The target is a LuxR family regulatory protein from Pantoea, or possibly one domain of it. Its binding site runs along a strand, with hydrophobic helix surfaces on either side and loops nearby. The starting design was a 79-residue minibinder that laid its first strand against the target's strand and its first helix alongside.

Target sequence: MDFSTHNIRFFTSHNWLDYLKSQSLIIILVCDRRLASLAAFWKKQDKSINTVIYPGTAIVDIKKSINACYYGLKGGEKKGINPLTTDEVKFLDLVNHGFSLSEISKKMELSVKKIYCIKDSVRRKTGSSLNQLFSS

Starting binder: PRRRIRLVLMSPRRDYSAEERERLEEIAIETYRVVHGREPSPEELELLFAALFEDGVGIPFPDSPEEFRADMERVRRAQ

All structures and binding effects described here were computed, and none were measured. Each step mutated the binder and was compared with the parent, the best design up to that point.

## Step 1: Positions 10, 13 and 30

M10->D + R13->Y + E30->D gave a large predicted loss. Binder M10, on the first strand, had filled a hydrophobic pocket lined by target F11, L29, C31, L35, L38 and A39. Aspartate kept the backbone pairing but no longer reached L29, L38 or A39, and burying its charge was probably costly. On the binder's first helix, the shorter D30 lost target I66, while the loop tyrosine found no steady partner. The pose shifted too, and no one mutation can be singled out.

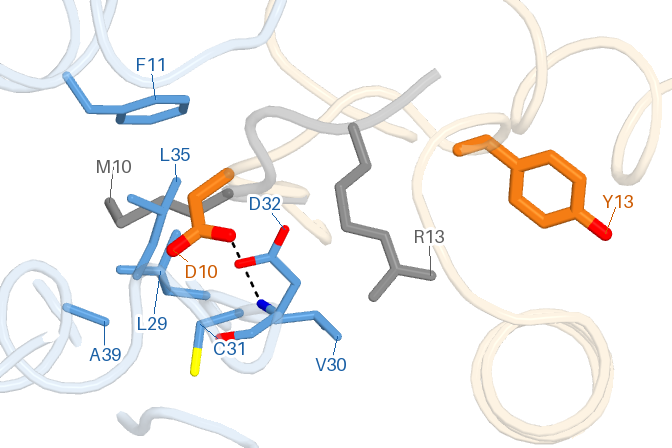
M10->D + R13->Y near target F11, L29, D32 and L35, with old side chains gray, new ones orange and target residues blue. Here and below, any dashes link polar atoms that lie close in one sampled model; only those that persist from model to model count as bonds in the text.

## Step 2: Positions 3, 30 and 55

R3->E + E30->G + D55->F was expected to reduce affinity sharply. Binder R3, in the opening loop, had rested on target I26 and Y70, and glutamate gave up both. Glycine removed the side chain that had lain against target K63 and I66, and may also have loosened the helix. The phenylalanine only grazed target H6, offering little in return.

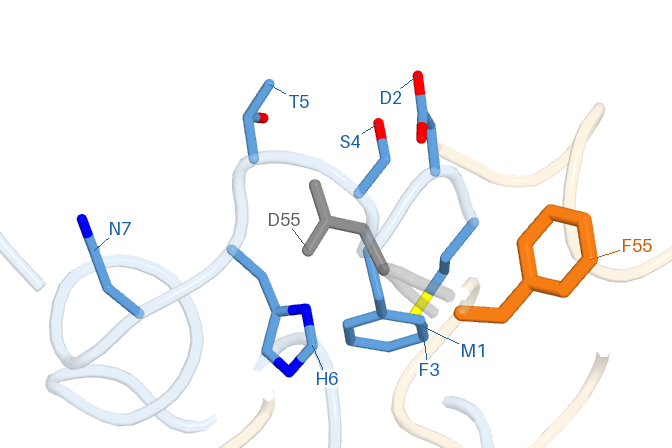
D55->F beside target S4, T5 and H6.

## Step 3: Position 30

E30->K alone was predicted to be very harmful. The binder's glutamate had sat against target K63 and I66. Lysine picked up target I59, but lost I66 and placed a positive charge beside K63. Since the shorter aspartate and glycine had also lost their packing on I66, this position seems to need both the reach and the charge of glutamate.

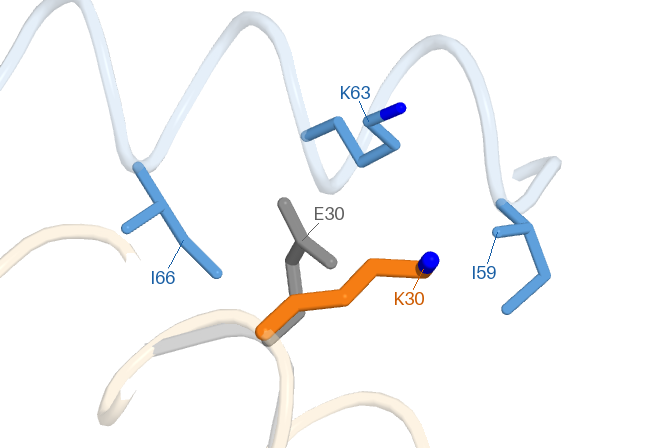
E30->K with target I59, K63 and I66.

## Step 4: Positions 8 and 10

V8->I + M10->F was computed to be unfavorable. On the binder's strand, isoleucine traded target I27 for L20. Phenylalanine kept methionine's pocket contacts, reached target W16 and W42, and added a backbone hydrogen bond to D32. These richer contacts do not explain the loss, though bulkier, stiffer side chains may have fitted less comfortably.

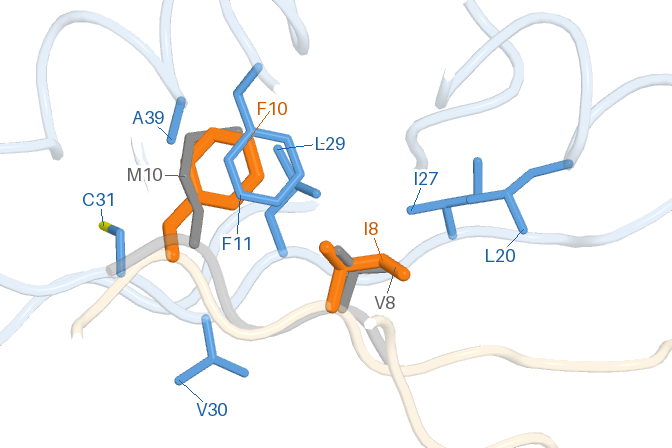
M10->F + V8->I among target F11, L20, I27 and L29.

## Step 5: Position 3

On its own, R3->E brought a large predicted loss. Glutamate still touched target I26 but left Y70, whose aromatic ring is a natural partner for arginine's flat, positive tip. The pose shifted, and binder I5, R6 and V8 lost target C69, L20 and I27, respectively. This loop residue apparently helped seat the strand that follows it.

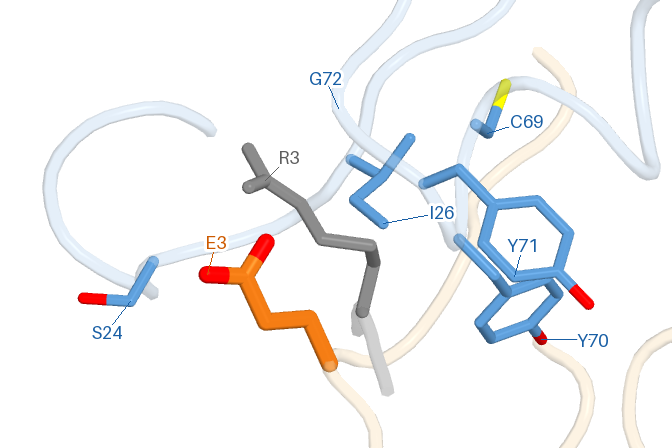
R3->E near target I26 and Y70.

## Step 6: Positions 31 and 60

T31->V + P60->Q was expected to enhance affinity. Binder residue 31, on the first helix, leaned on target I66 both before and after. Valine resembles threonine with a methyl in place of the hydroxyl, which plausibly suits that nonpolar neighbor. Glutamine barely reached target Q23, but replacing proline may have helped the binder's second strand. Binder L24 also gained contact with target V30. Either mutation could have been responsible, and both were carried forward.

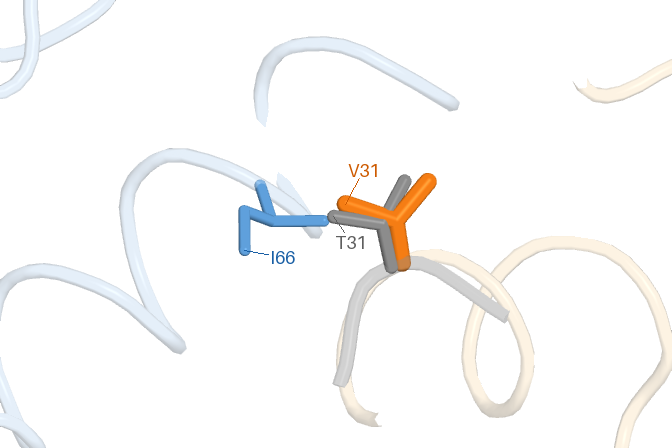
T31->V beside target I66.

## Step 7: Positions 4, 27 and 56

R4->Q + I27->Y + G56->F was computed to be strongly unfavorable. Binder Q4 kept the backbone bond to target I26. On the helix, tyrosine met the same target residues as isoleucine, V30, I53 and I62, but brought extra bulk and a hydroxyl to that greasy patch. The clearest change was in the binder's loop, where G56 had made backbone hydrogen bonds to target F3 and H6 and phenylalanine held neither. Glycine's small size and flexibility may have allowed that close approach.

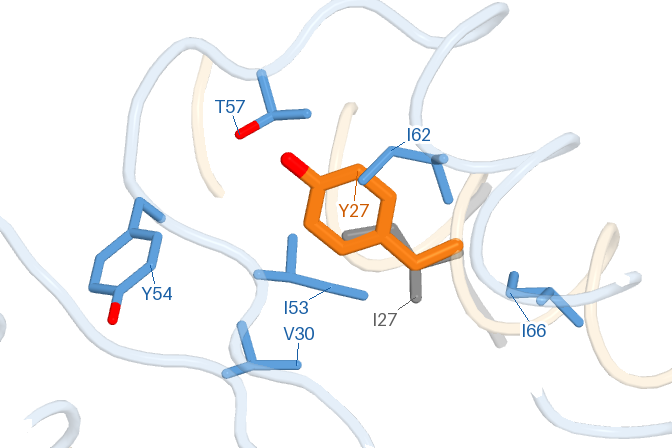
I27->Y with target V30, I53 and I62.

## Step 8: Positions 9 and 10

A large predicted loss followed L9->M + M10->K. Binder residue 9 loosened its contact with target V30. Lysine, although about as long as methionine, lost the pocket packing altogether and kept only backbone bonds to target N7 and V30. As with aspartate, charge seemed a poor match for this hydrophobic hollow.

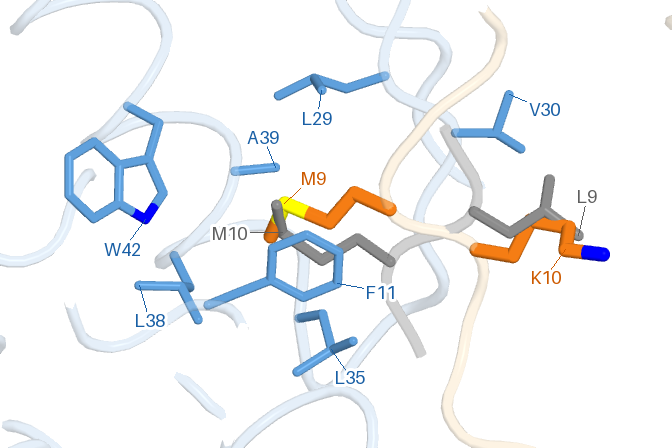
M10->K + L9->M near target F11, L29, V30 and L38.

## Step 9: Position 54

E54->R was predicted to be harmless, with no clear benefit. This residue on the binder's second helix only skimmed target H6 in either form, so its charge probably mattered little. The parent was kept.

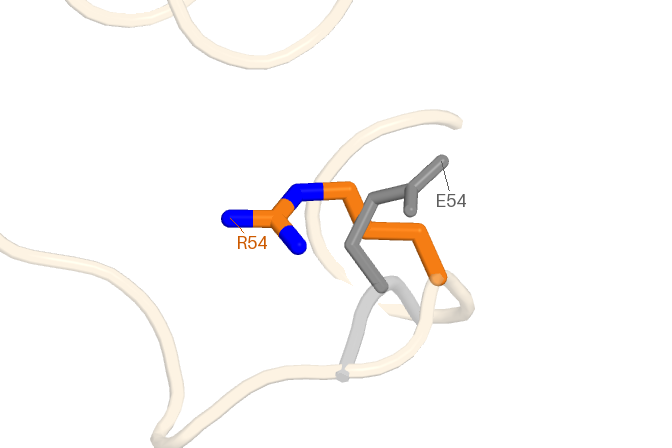
E54->R, with no target residue close enough to be drawn.

## Step 10: Positions 3, 35 and 55

R3->E + V35->Y + D55->Y was expected to reduce affinity greatly. Binder residues 3 and 35 had both pressed on target Y70, but glutamate moved to target I26 and the bulky tyrosine hardly touched the ring. Binder Y55 swapped contact with target S4 for glancing ones. Binder R2 reached Y70 instead, which was evidently not enough. R3->E, already costly alone, could account for much of the result.

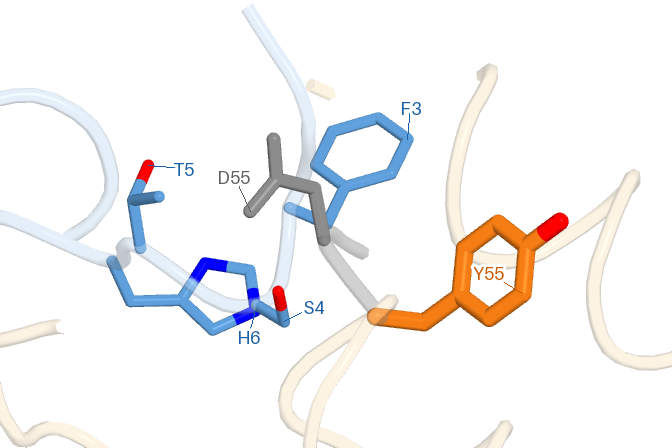
D55->Y beside target F3, S4 and H6.

## Step 11: Positions 9 and 55

L9->Q + D55->S left predicted affinity about the same, and neither was kept. Binder Q9 largely gave up leucine's contact with target V30, while S55 exchanged contact with target S4 for a backbone bond to H6. Unless these effects cancelled, position 9 was tolerant, which points to M10->K as the main problem in step 8.

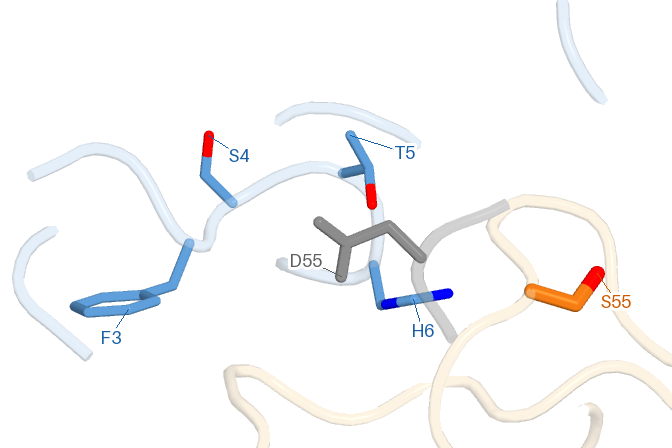
D55->S beside target S4 and H6.

## Step 12: Position 11

S11->Y produced a predicted gain. In the loop just after the binder's strand, serine had touched only target D32, whereas tyrosine spread across V30, C31 and D32. Nearby, binder R13 formed hydrogen bonds to the backbone of target Q132 and S135. The ring probably covered surface that serine could not reach, outweighing a new like-charge approach between binder E20 and target D32. This design became the parent.

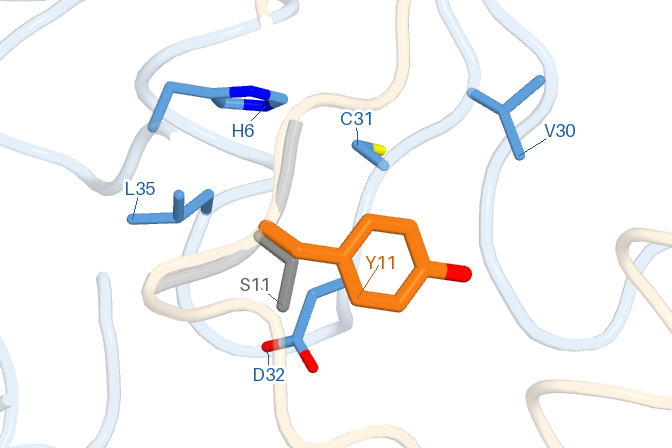
S11->Y with target V30, C31 and D32.

## Step 13: Positions 4, 6 and 55

R4->Q + R6->F + D55->E was predicted to be helpful. On the binder's strand, phenylalanine kept arginine's backbone pairing and its contacts with target L20 and L25, and an uncharged ring plausibly suits those leucines better. Binder Q4 lost L25 but held its backbone bond to target I26, and residue 55 stayed peripheral. Binder R2 took over target Y70 as R3 bonded to the backbone of L25. The credit cannot be divided, and all three mutations were carried forward.

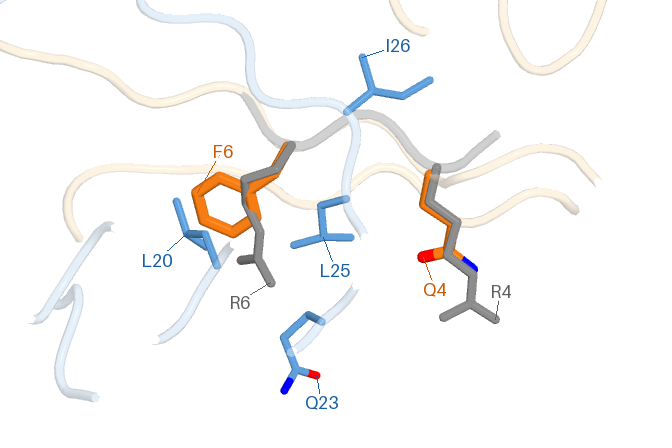
R6->F + R4->Q near target L20, L25 and I26.

## Step 14: Positions 2, 7 and 26

R2->A + L7->F + E26->W was expected to reduce affinity. Alanine removed the binder's contact from residue 2 to target Y70. On the strand, F7 met only the partners leucine already had, target I28 and V30, and on the helix W26 added target I62 to I59. Crowding by the rings is possible, but the contacts do not settle the cause.

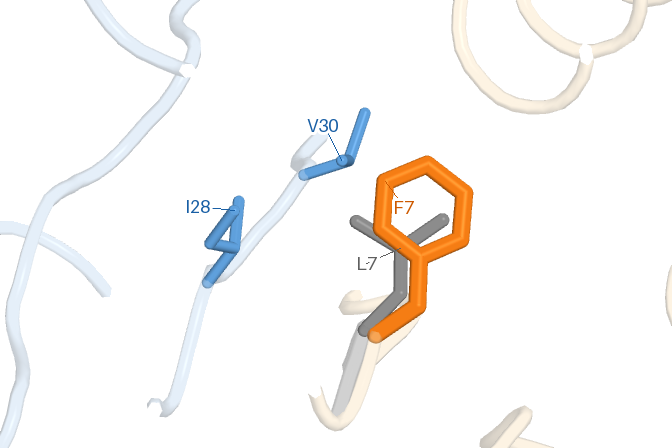
L7->F with target I28 and V30.

## Step 15: Positions 5, 33 and 56

I5->D + R33->L + G56->P was predicted to be severely harmful, and no reliable bound arrangement emerged. In the parent, binder I5 had nestled among target I26, I28 and Y70, an unwelcoming place for a charge. Proline lacks the backbone NH of glycine and could have disrupted the binder loop's bonds to target F3 and H6. Any benefit from removing binder R33's positive charge near target K63 was hidden.

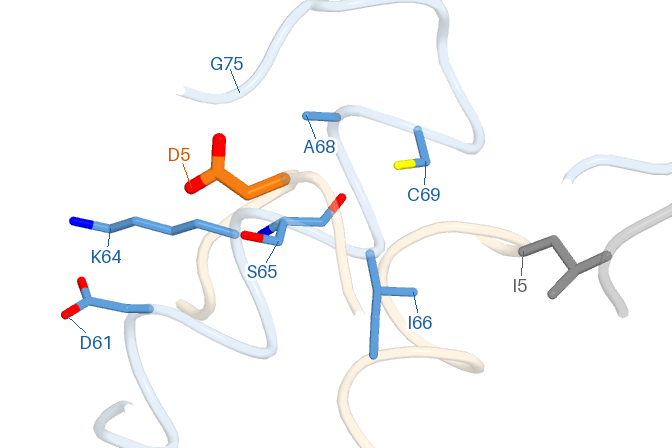
I5->D laid onto the parent's pose, near target S65, I66 and C69.

## Step 16: Positions 2 and 24

R2->I + L24->V was computed to be roughly neutral, so the parent stayed. Binder I2 only brushed target Y70, and the shorter V24 on the helix lost target V30. Binder R13's bonds to target Q132 and S135 also disappeared. None of these contacts appeared essential, which makes R2->A a less likely explanation for step 14.

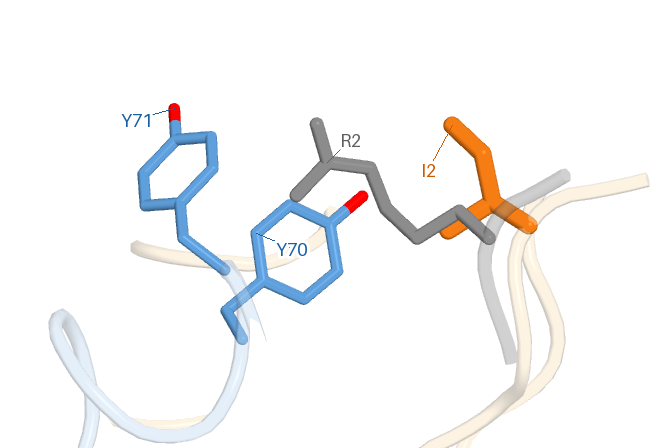
R2->I near target Y70 and Y71.

## Step 17: Positions 4, 10 and 13

Q4->N + M10->R + R13->A led to a large predicted loss. Arginine at binder position 10 abandoned the pocket and the backbone bonds to target V30 and D32. Binder N4 lost its bond to target I26, and A13 lost the contacts with target Q132, S135 and S136. With pairing broken at both ends of the strand, the pose shifted. Charge at position 10 was again a likely contributor.

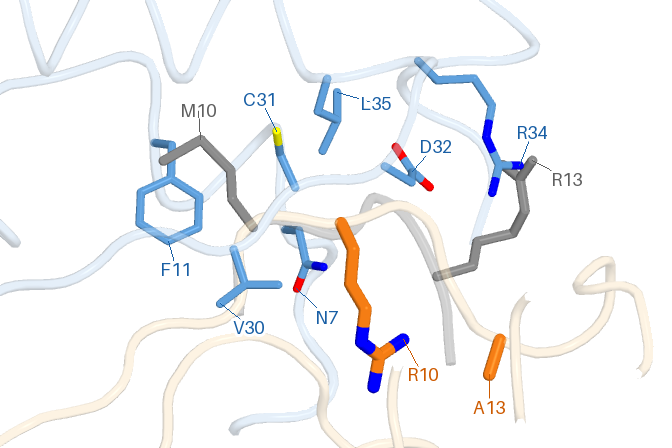
M10->R + R13->A near target N7, F11, D32 and R34.

## Step 18: Positions 2, 5 and 14

R2->Y + I5->A + R14->D was computed to be unfavorable. Binder Y2 still lay on target Y70, but alanine was too short to keep I5's packing against target I26, I28 and Y70. In the loop after the strand, D14 lost arginine's hydrogen bond to target H6. Either change could have contributed.

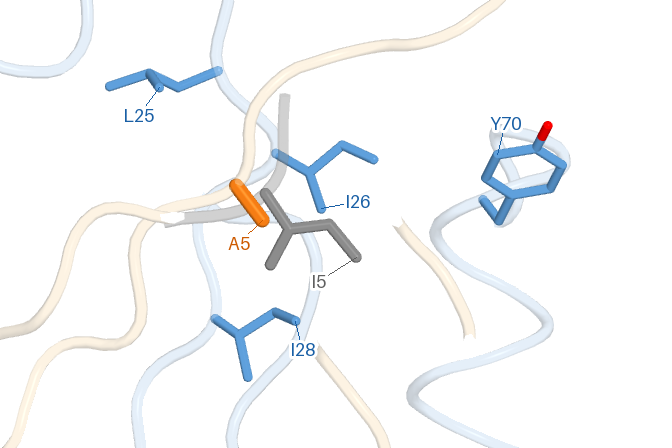
I5->A with target L25, I26, I28 and Y70.

## The final design

The best design came from step 13 and carried R4->Q + R6->F + S11->Y + T31->V + D55->E + P60->Q. It was expected to enhance affinity greatly over the start, and its interface was modelled with confidence.

Final binder: PRRQIFLVLMYPRRDYSAEERERLEEIAIEVYRVVHGREPSPEELELLFAALFEEGVGIQFPDSPEEFRADMERVRRAQ

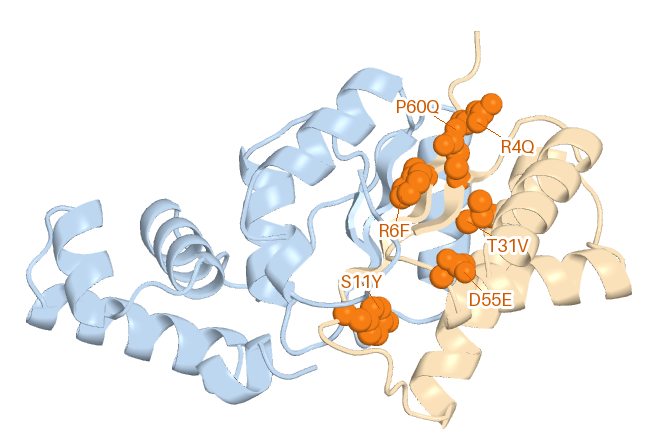
The final complex, with the target pale blue, the binder pale orange and side chains that differ from the start as orange spheres.

## What this target wants

The predictions favor a binder strand that pairs with the backbone of target I26, I28, V30 and D32 and presents well-fitted hydrophobic side chains. Binder M10 fills the pocket around target F11, L29 and L38, supported by I5, L7 and V8, while F6 covers target L20 and L25. The clearest single gain came from tyrosine at binder position 11, across target V30 to D32.

On the binder's helix, the models favor compact nonpolar residues at 27, 31, 34 and 35, facing target I53, I62, I66 and Y70, with glutamate at 30 beside target K63. In the loops, they support arginine at binder position 3 and glycine at 56. Binder positions 2, 9, 24 and 54 looked more forgiving.

The predictions argue against charge at binder positions 5 and 10, charge reversal at 3 or 30, and shortening 5 or 30. Larger rings at binder positions 7, 10, 26, 27 and 35 appeared only in designs with predicted losses, though always alongside other mutations, so extra bulk there deserves caution even when it adds contacts.